Mutating an antibody Fv against a Bacteroidota hydrolase

The target is a hydrolase from Bacteroidota, possibly just one domain of it. The binding site lies mainly on beta strands, where hydrophobic side chains mingle with polar and charged ones, and extends onto a few loops. All structures here are computed models, and all binding outcomes are predictions drawn from them, not measurements.

Target sequence: MILIGPKIDLTFTRSLFLSTLIQYNNQINNINMNVRFQWRFAPASDLFIVYTDNYYADLLRSKGSALVLKATYWLNL

Starting Fv: VH: QVQLVESGGGLVQPGGSLRLSCAASGLTISSDDMNWVRQAPGKGLEWVSVIWVGGPIFYADSVKGRFTISRHNSKNTLYLEMNSLRPEDTAVYYCARTPLYSPTVMDVWGQGTTVTVSS VL: DIQLTQSPSSLSASVGDRVTITCQASQDIDDYLNWYQQKPGKAPKLLIYDATTLQTGVPSRFSASGSGTDFTFTISSLQPEDIATYYCQHINFFGDFTATFGGGTKVEIK

The two are predicted to dock like this:
């Protein structure tokens, strides 16, 4: 099994980071591009964004993409 | 109600293979990061592998090249295919969720399935 | 690689006692440390995340503090149902993803 991928991580604070990964996986004939953004703007409260795109590794044809956006806010009532 | 249920454990000889399953209910397996964690008899917890939302995969060094994590989205099931098994792979295997909204925790765990690697 | 060292490996205390467990990381991990409870024969259960934050439904007698490399977990008044092994854990999602558990602390009633 081969998992190979360049990864770039930008950490502005412990609560704010961006990660970009391109990962090749020969077992499933796949190249993935994954971008993760996280901002913890208050205790237990986050903005989280994931963009992902997948390609057949041998054809470089898109299998599909997804954008996930999730925000949580902890209410201490 | 969120639930993870592992299955597929058993007794296998060294060099053998086994596939574990983790069936999810109350959550969509493709919407969160999913982990395998193991615990050898009388020992502590050891992380094995994760599959991220979107497909990126990471393994502990001790299993890299021998184990394969995957999931089947329509069956809502996580898998761990274990090959070239060794006696030190003997453990209870748990699946655990890392929610996308809190990527630093494992908040939901299954009950575990036991793998015994013995001649 | 980040290592987590828990102390003590086991302890025995009376009902009502204050119990303190420590976890030391081999390098600065900010506040990315969690605490889990594992009762005999059961799966681990998340109690505290991000060093100090109580998971929903966890009794207030459980608390934790620390940042950087030194972390402390406290049971203010030990109850019989608190007999378990407690684990600290760190998830590093920068670089190569890894998750690391401490060695565990077994808590018993004397």
């Amino acid at each position: 099994m081969i998992l190979i991928g360049p990864k770039i991580d930008l950490t502005f604070t412990r609560s704010l980071f961006l990660s970009t990964l391109i990962q090749y996986n020969n077992q499933i004939n796949n190249i993935n591009m994954n971008v993760r953004f996280q901002w913890r703007f208050a205790p237990a409260s986050d903005l989280f964004i994931v963009y992902t795109d997948n390609y057949y590794a041998d054809l470089l044809r898109s299998k599909g993409s997804a954008l996930v956006l999730k925000a949580t806010y902890w209410l201490n009532l | 109600q969120v639930q993870l249920v592992e299955s597929g454990g058993g007794l296998v000889q060294p060099g053998g293979s086994l596939r574990l399953s983790c069936a999810a209910s109350g959550l969509t397996i493709s919407s969160d990061d999913m982990n395998w964690v193991r615990q050898a008899p009388g020992k502590g917890l050891e992380w094995v592998s994760v599959i991220w939302v979107g497909g990126p995969i990471f393994y502990a060094d001790s299993v890299k090249g021998r184990f394969t994590i995957s999931r089947h989205n329509s069956k809502n099931t996580l898998y761990l295919e274990m090959n070239s098994l060794r006696p030190e792979d003997t453990a209870v295997y748990y699946c655990a969720r890392t929610p996308l909204y809190s990527p630093t925790v494992m908040d939901v765990w299954g009950q575990g399935t036991t793998v015994t690697v013995s001649s | 690689d980040i290592q987590l060292t828990q102390s003590p490996s086991s302890l025995s205390a009376s009902v009502g006692d204050r119990v303190t467990i420590t976890c030391q990381a081999s390098q600065d991990i900010d506040d990315y440390l969690n605490w889990y409870q594992q009762k005999p024969g059961k799966a681990p259960k998340l109690l505290i995340y991000d060093a100090t934050t109580l998971q929903t439904g966890v009794p207030s007698r459980f608390s934790a503090s620390g940042s950087g490399t030194d972390f402390t977990f406290t049971i203010s008044s030990l109850q019989p149902e608190d007999i378990a092994t407690y684990y600290c854990q760190h998830i590093n999602f920068f670089g190569d993803f890894t998750a690391t558990f401490g060695g565990g602390t077994k808590v018993e009633i004397k």

Numbering is sequential along each chain. Binder residues are labelled heavy-chain or light-chain, and unlabelled residues belong to the target.

1. Heavy-chain p.Val53Arg with light-chain p.Asp30Gly likely makes the Fv a looser binder than the starting design. Originally, the valine's backbone hydrogen-bonds to Asn34 and the aspartate forms a salt bridge with Arg14. Glycine cannot supply that charge, but the variant has no reliable modelled pose, so the cause stays uncertain.

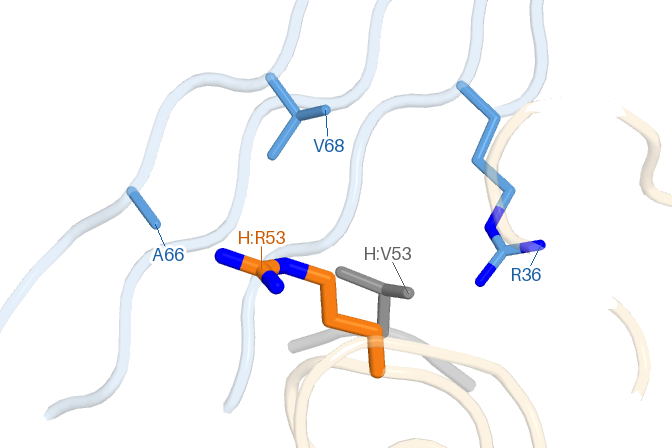
Heavy-chain p.Val53Arg near Arg36, Ala66 and Val68, with the old side chain gray, the new one orange and target residues blue. Here and below, any dashes link polar atoms that lie close in one sampled model; the text goes by what most predictions agree on, which may be fewer bonds.

2. With heavy-chain p.Ile57Thr and light-chain p.Asp30Tyr, the complex is likely about as tight as before. Threonine keeps the backbone hydrogen bond to Gln23 but loses the packing against Leu3. Tyrosine still lies against Arg14, without the salt bridge. Neither lost contact seems essential, and the starting sequence remains the working design.

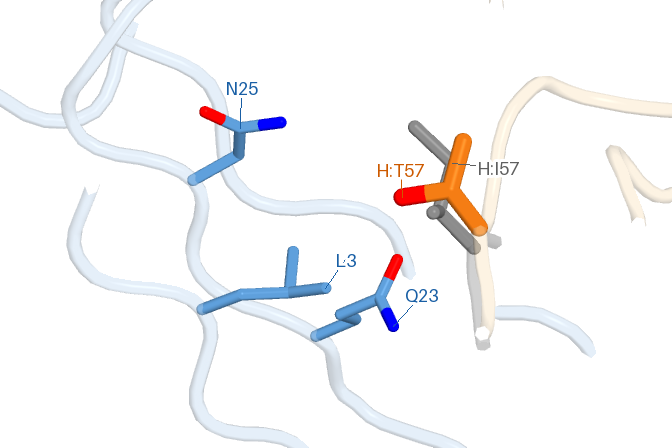
Heavy-chain p.Ile57Thr with Leu3, Gln23 and Asn25.

3. Predicted binding after heavy-chain p.Ser31Leu and p.Val53Ile is stronger. Serine has no stable target contact, whereas leucine reaches Val68, and isoleucine preserves the backbone bond to Asn34. Added hydrophobic contact plausibly outweighs heavy-chain Leu100 leaving Val50. Both mutations enter the working design.

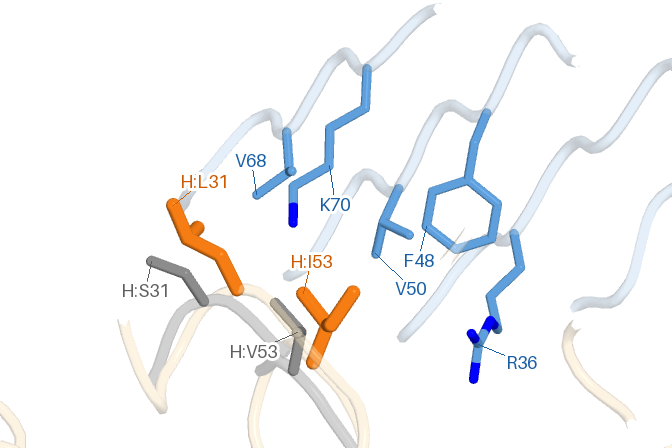
Heavy-chain p.Val53Ile and p.Ser31Leu with Arg36, Phe48, Val50, Val68 and Lys70.

4. From what the model says, heavy-chain p.Asp32Tyr with p.Gly55Ile likely diminishes binding. The aspartate only grazes Lys70, and the glycine Gln23. No dependable pose emerges, so contacts cannot explain the result, though lost charge or a crowded loop could contribute. Both mutations are dropped.

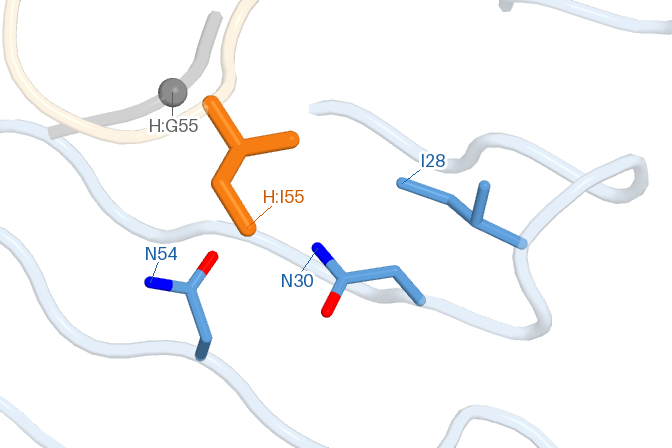
Heavy-chain p.Gly55Ile with Ile28, Asn30 and Asn54.

5. Heavy-chain p.Pro56Asn and p.Phe58Lys likely make the Fv a much looser binder. In the working design, proline rests on Leu21, Asn32 and Asn34, and phenylalanine also covers Leu21. Polar replacements probably suit that leucine poorly, although the variant cannot be placed with confidence. The original residues stay.

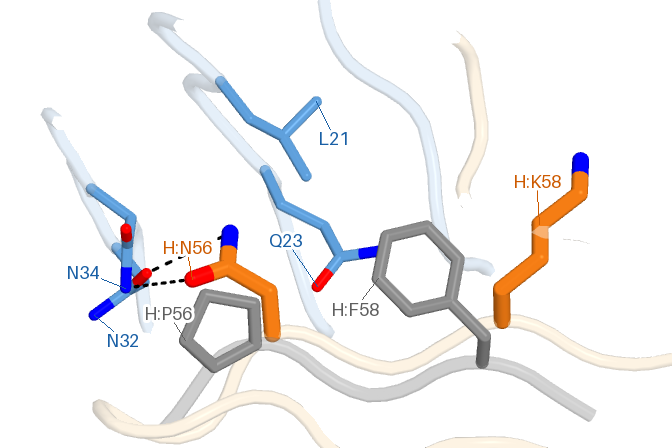
Heavy-chain p.Pro56Asn and p.Phe58Lys with Leu21, Gln23, Asn32 and Asn34.

6. The complex bearing heavy-chain p.Pro103Tyr and light-chain p.Phe97Ile is likely tighter than with the working design. Tyrosine retains proline's contact with Gln38 and adds Phe17, a natural partner for an aromatic ring. Isoleucine brushes Lys7, where phenylalanine has no lasting contact. Either could help, and both are carried forward.

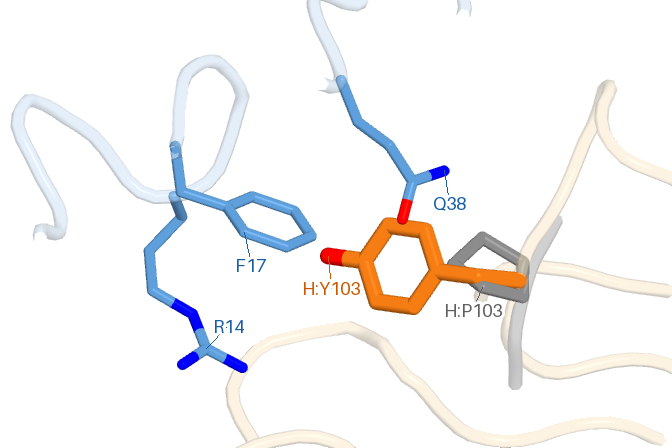
Heavy-chain p.Pro103Tyr with Arg14, Phe17 and Gln38.

7. Predicted binding after heavy-chain p.Trp52Leu and light-chain p.Tyr32Asp is about the same. Tryptophan lies against Lys7, Leu21 and Arg36, while leucine scarcely reaches Arg36. Aspartate gives up tyrosine's hydrogen bond to the Arg14 backbone. The contacts do not explain why these losses cost so little. The working design is unchanged.

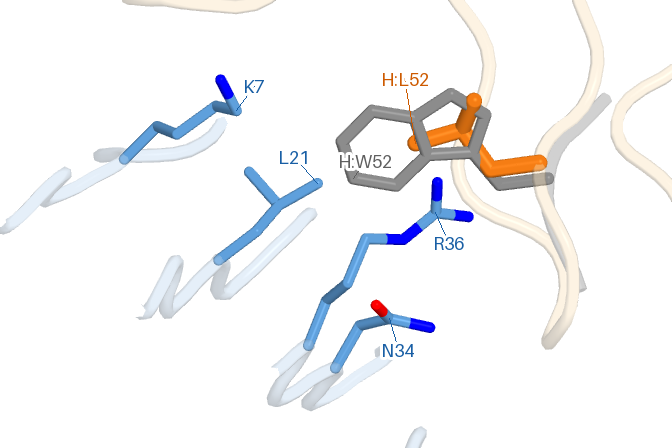
Heavy-chain p.Trp52Leu with Lys7, Leu21, Asn34 and Arg36.

8. According to the model, heavy-chain p.Gly55Leu with p.Tyr59Phe likely weakens binding. Leucine adds only glancing contacts with Ile28, Asn30 and Asn54, and phenylalanine keeps Leu3 while gaining Met1. Elsewhere, heavy-chain Leu31 leaves Val68, light-chain Phe94 leaves Asp9, and light-chain Asp30 loses its salt bridge to Arg14. Such scattered losses suggest a shifted fit, and neither mutation is kept.

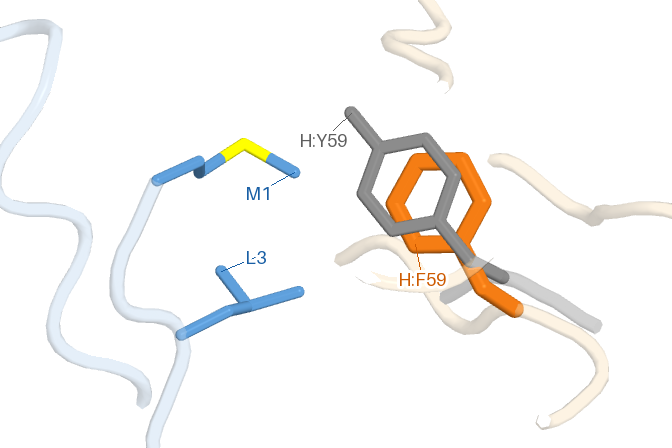
Heavy-chain p.Tyr59Phe with Met1 and Leu3.

9. Heavy-chain p.Ile57Leu with light-chain p.Phe93Ile likely makes the Fv a tighter binder. The backbone bonds to Gln23 and Lys7, respectively, persist, and the new isoleucine still meets Phe17. Packing is lost on Leu3 at the first position and on Arg36 at the second, so the contacts offer no clear reason for the gain. Both join the working design.

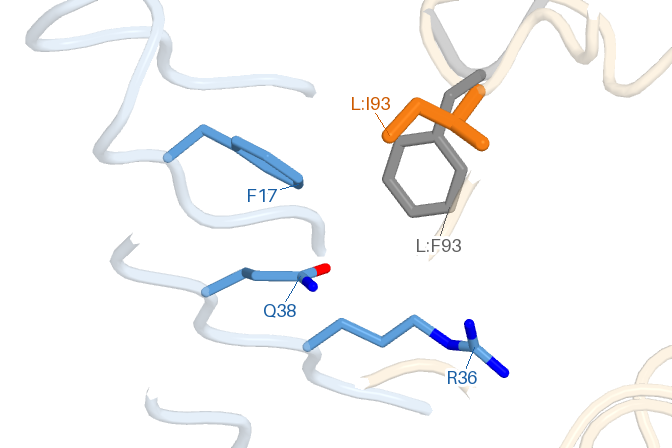
Light-chain p.Phe93Ile with Phe17, Arg36 and Gln38.

10. With heavy-chain p.Ile53Val and p.Pro56Met, the complex is likely far looser. In the working design, the isoleucine now packs against Phe48, Val50 and Val68, which the shorter valine fails to do. Methionine extends proline's contacts to Ile22, Gln23 and Met33, but lacks the ring that may brace the loop. Heavy-chain Leu31 and Asp32 also lose their present bonds to Lys70. The variant is set aside.

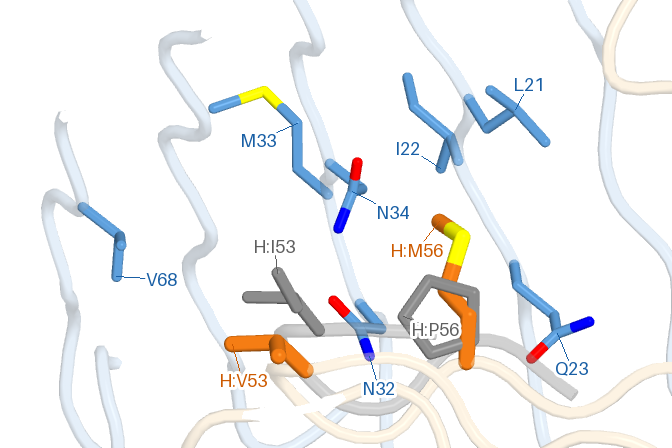
Heavy-chain p.Pro56Met and p.Ile53Val with Leu21, Gln23, Asn32, Asn34 and Val68.

11. Predicted binding after heavy-chain p.Ile53Trp and light-chain p.Phe94Ser is weaker. Tryptophan keeps Val50 and Val68 and spreads onto Tyr51, Thr52, Ala66 and Leu67, but leaves Phe48. Serine forfeits phenylalanine's packing on Asp9 and Phe17, and the same bonds to Lys70 disappear. Excess bulk at one position or too little at the other could be responsible. Neither mutation is retained.

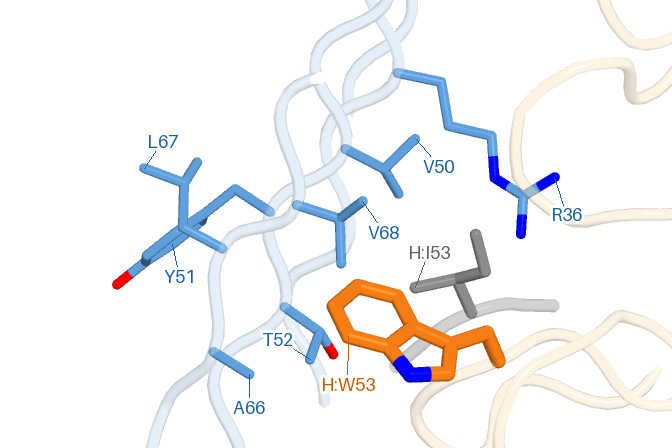
Heavy-chain p.Ile53Trp with Val50, Tyr51, Thr52, Ala66, Leu67 and Val68.

12. From what the model says, heavy-chain p.Tyr103Ala with light-chain p.Tyr32Lys likely enhances binding. Alanine gives up Phe17 and Gln38 and only skims Arg40 and Asp46. Lysine loses the bond to the Arg14 backbone and sits near the like-charged Arg40. Both look unfavorable, but heavy-chain Ser102 gains a backbone hydrogen bond to Arg40 and heavy-chain Tyr59 reaches Met1, so a resettled interface may explain the result. Both are adopted.

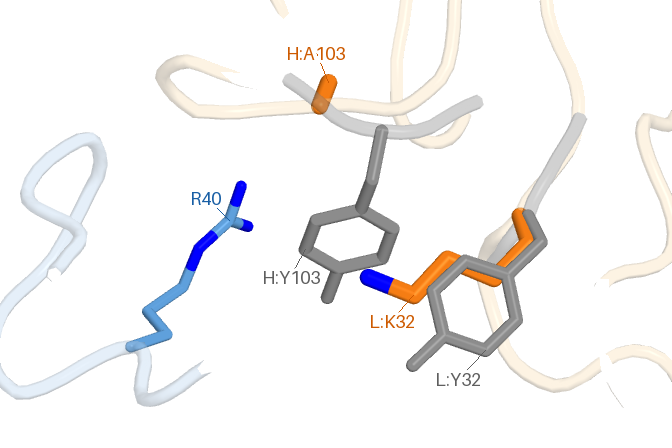
Heavy-chain p.Tyr103Ala and light-chain p.Tyr32Lys near Arg40, with the old binder laid onto the new pose.

13. Heavy-chain p.Tyr101Glu with light-chain p.Ile97Phe likely makes the Fv a looser binder. Glutamate adds a salt bridge to tyrosine's contact with Lys70 and also meets Phe48 and Thr72. However, phenylalanine loses the packing that isoleucine now makes on Lys7, and the recently gained Arg40 and Met1 contacts vanish. The salt bridge apparently cannot compensate, and the working design stands.

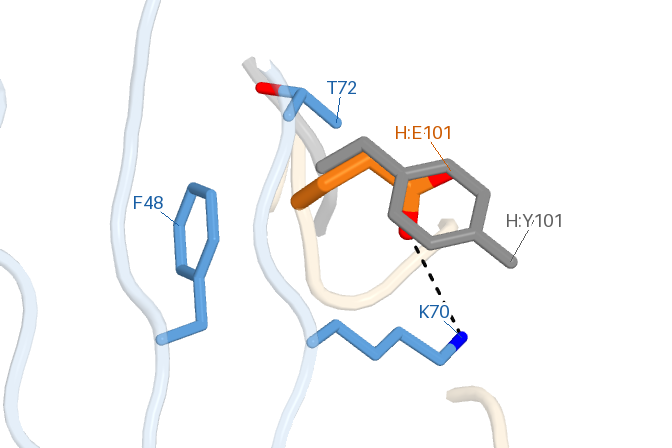
Heavy-chain p.Tyr101Glu with Phe48, Lys70 and Thr72.

14. The complex bearing heavy-chain p.Gly54Tyr and p.Pro56Asn is likely much looser. The glycine's backbone hydrogen-bonds to Asn32, Thr52 and Asn54, a close approach that may leave no room for tyrosine. Proline's seat on Leu21, Asn32 and Asn34 is again at stake. Without a trustworthy pose, these explanations are tentative. Glycine and proline stay.

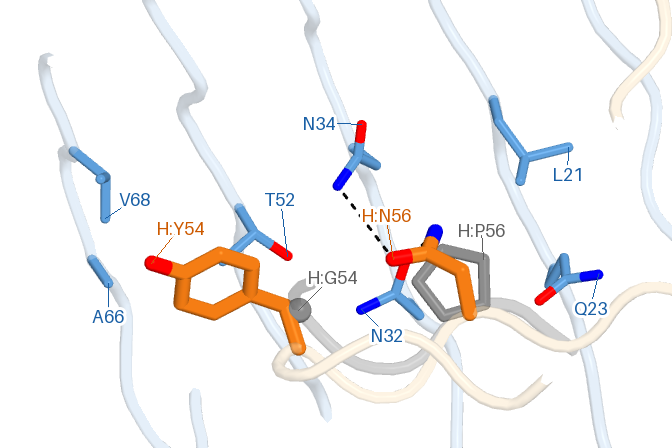
Heavy-chain p.Gly54Tyr and p.Pro56Asn with Leu21, Asn32, Asn34 and Thr52.

15. Predicted binding after heavy-chain p.Gly55Met and light-chain p.Ile97Arg is far weaker. Methionine reaches Ile28, and arginine keeps Lys7 while adding a salt bridge to Asp9 and a hydrogen bond to Ser19. Yet backbone bonds are lost from light-chain Ile93 to Lys7, light-chain Gly95 to Asp9 and heavy-chain Ser102 to Arg40. The longer side chains may displace the loops, and both are discarded.

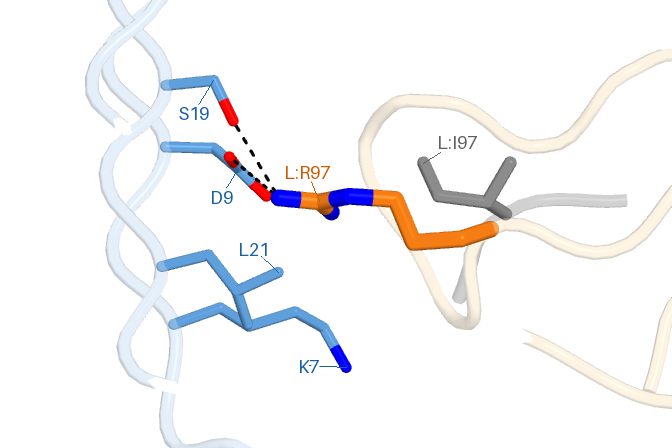
Light-chain p.Ile97Arg with Lys7, Asp9, Ser19 and Leu21.

16. According to the model, heavy-chain p.Pro99Ser with light-chain p.Asp50Tyr likely strengthens binding. Serine loses proline's backbone bond to Lys70. Tyrosine replaces a salt bridge to Arg40 with hydrogen bonds to Arg40 and Asp46, and lies against both and Ala44. Heavy-chain Ser102 trades its Arg40 bond for one to Asp46. A polar aromatic plausibly suits this mixed-charge patch better than an acid does. Both mutations are kept.

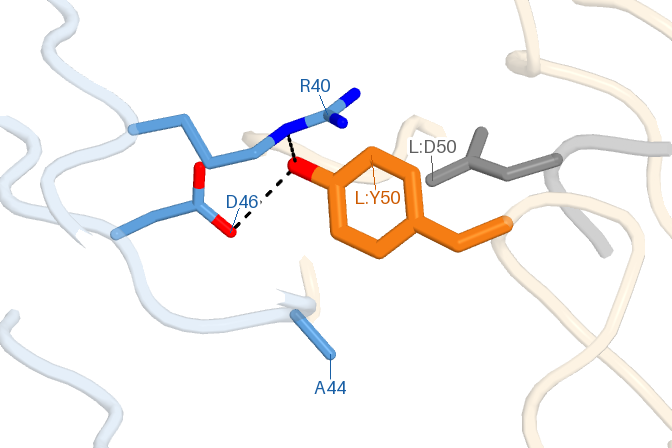
Light-chain p.Asp50Tyr with Arg40, Ala44 and Asp46.

Variant 16 is the best overall, with a confidently modelled interface and far stronger predicted binding than the starting design.

Final Fv: VH: QVQLVESGGGLVQPGGSLRLSCAASGLTISLDDMNWVRQAPGKGLEWVSVIWIGGPLFYADSVKGRFTISRHNSKNTLYLEMNSLRPEDTAVYYCARTSLYSATVMDVWGQGTTVTVSS VL: DIQLTQSPSSLSASVGDRVTITCQASQDIDDKLNWYQQKPGKAPKLLIYYATTLQTGVPSRFSASGSGTDFTFTISSLQPEDIATYYCQHINIFGDITATFGGGTKVEIK

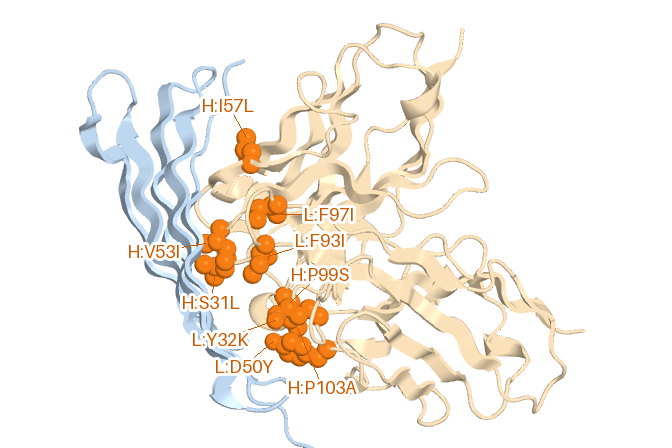
The final complex, with the target pale blue, the binder pale orange and side chains that differ from the start as orange spheres.

Because the mutations come in pairs, preferences at single positions are inferences. The predictions favor an interface built around heavy-chain residues 52 to 58: Ile53 against Val50 and Val68, Gly54 bonding to Asn32 and Asn54, and Pro56 and Phe58 covering Leu21. Heavy-chain Leu31 adds hydrophobic contact at Val68, while heavy-chain Asp32 and Asp33 pair with Lys70 and Arg36.

On the light chain, the predictions favor hydrophobic residues at 93 and 94 against Phe17, isoleucine at 97, intact backbone bonds to Lys7 and Asp9, and tyrosine at 50 beside Arg40 and Asp46. Light-chain position 32 and heavy-chain positions 57 and 103 appear more tolerant. The models argue against enlarging heavy-chain Gly54 or Gly55, replacing heavy-chain Pro56, or exchanging heavy-chain Ile53 for something smaller or much bulkier. They also disfavor new salt bridges that come at the expense of existing backbone hydrogen bonds.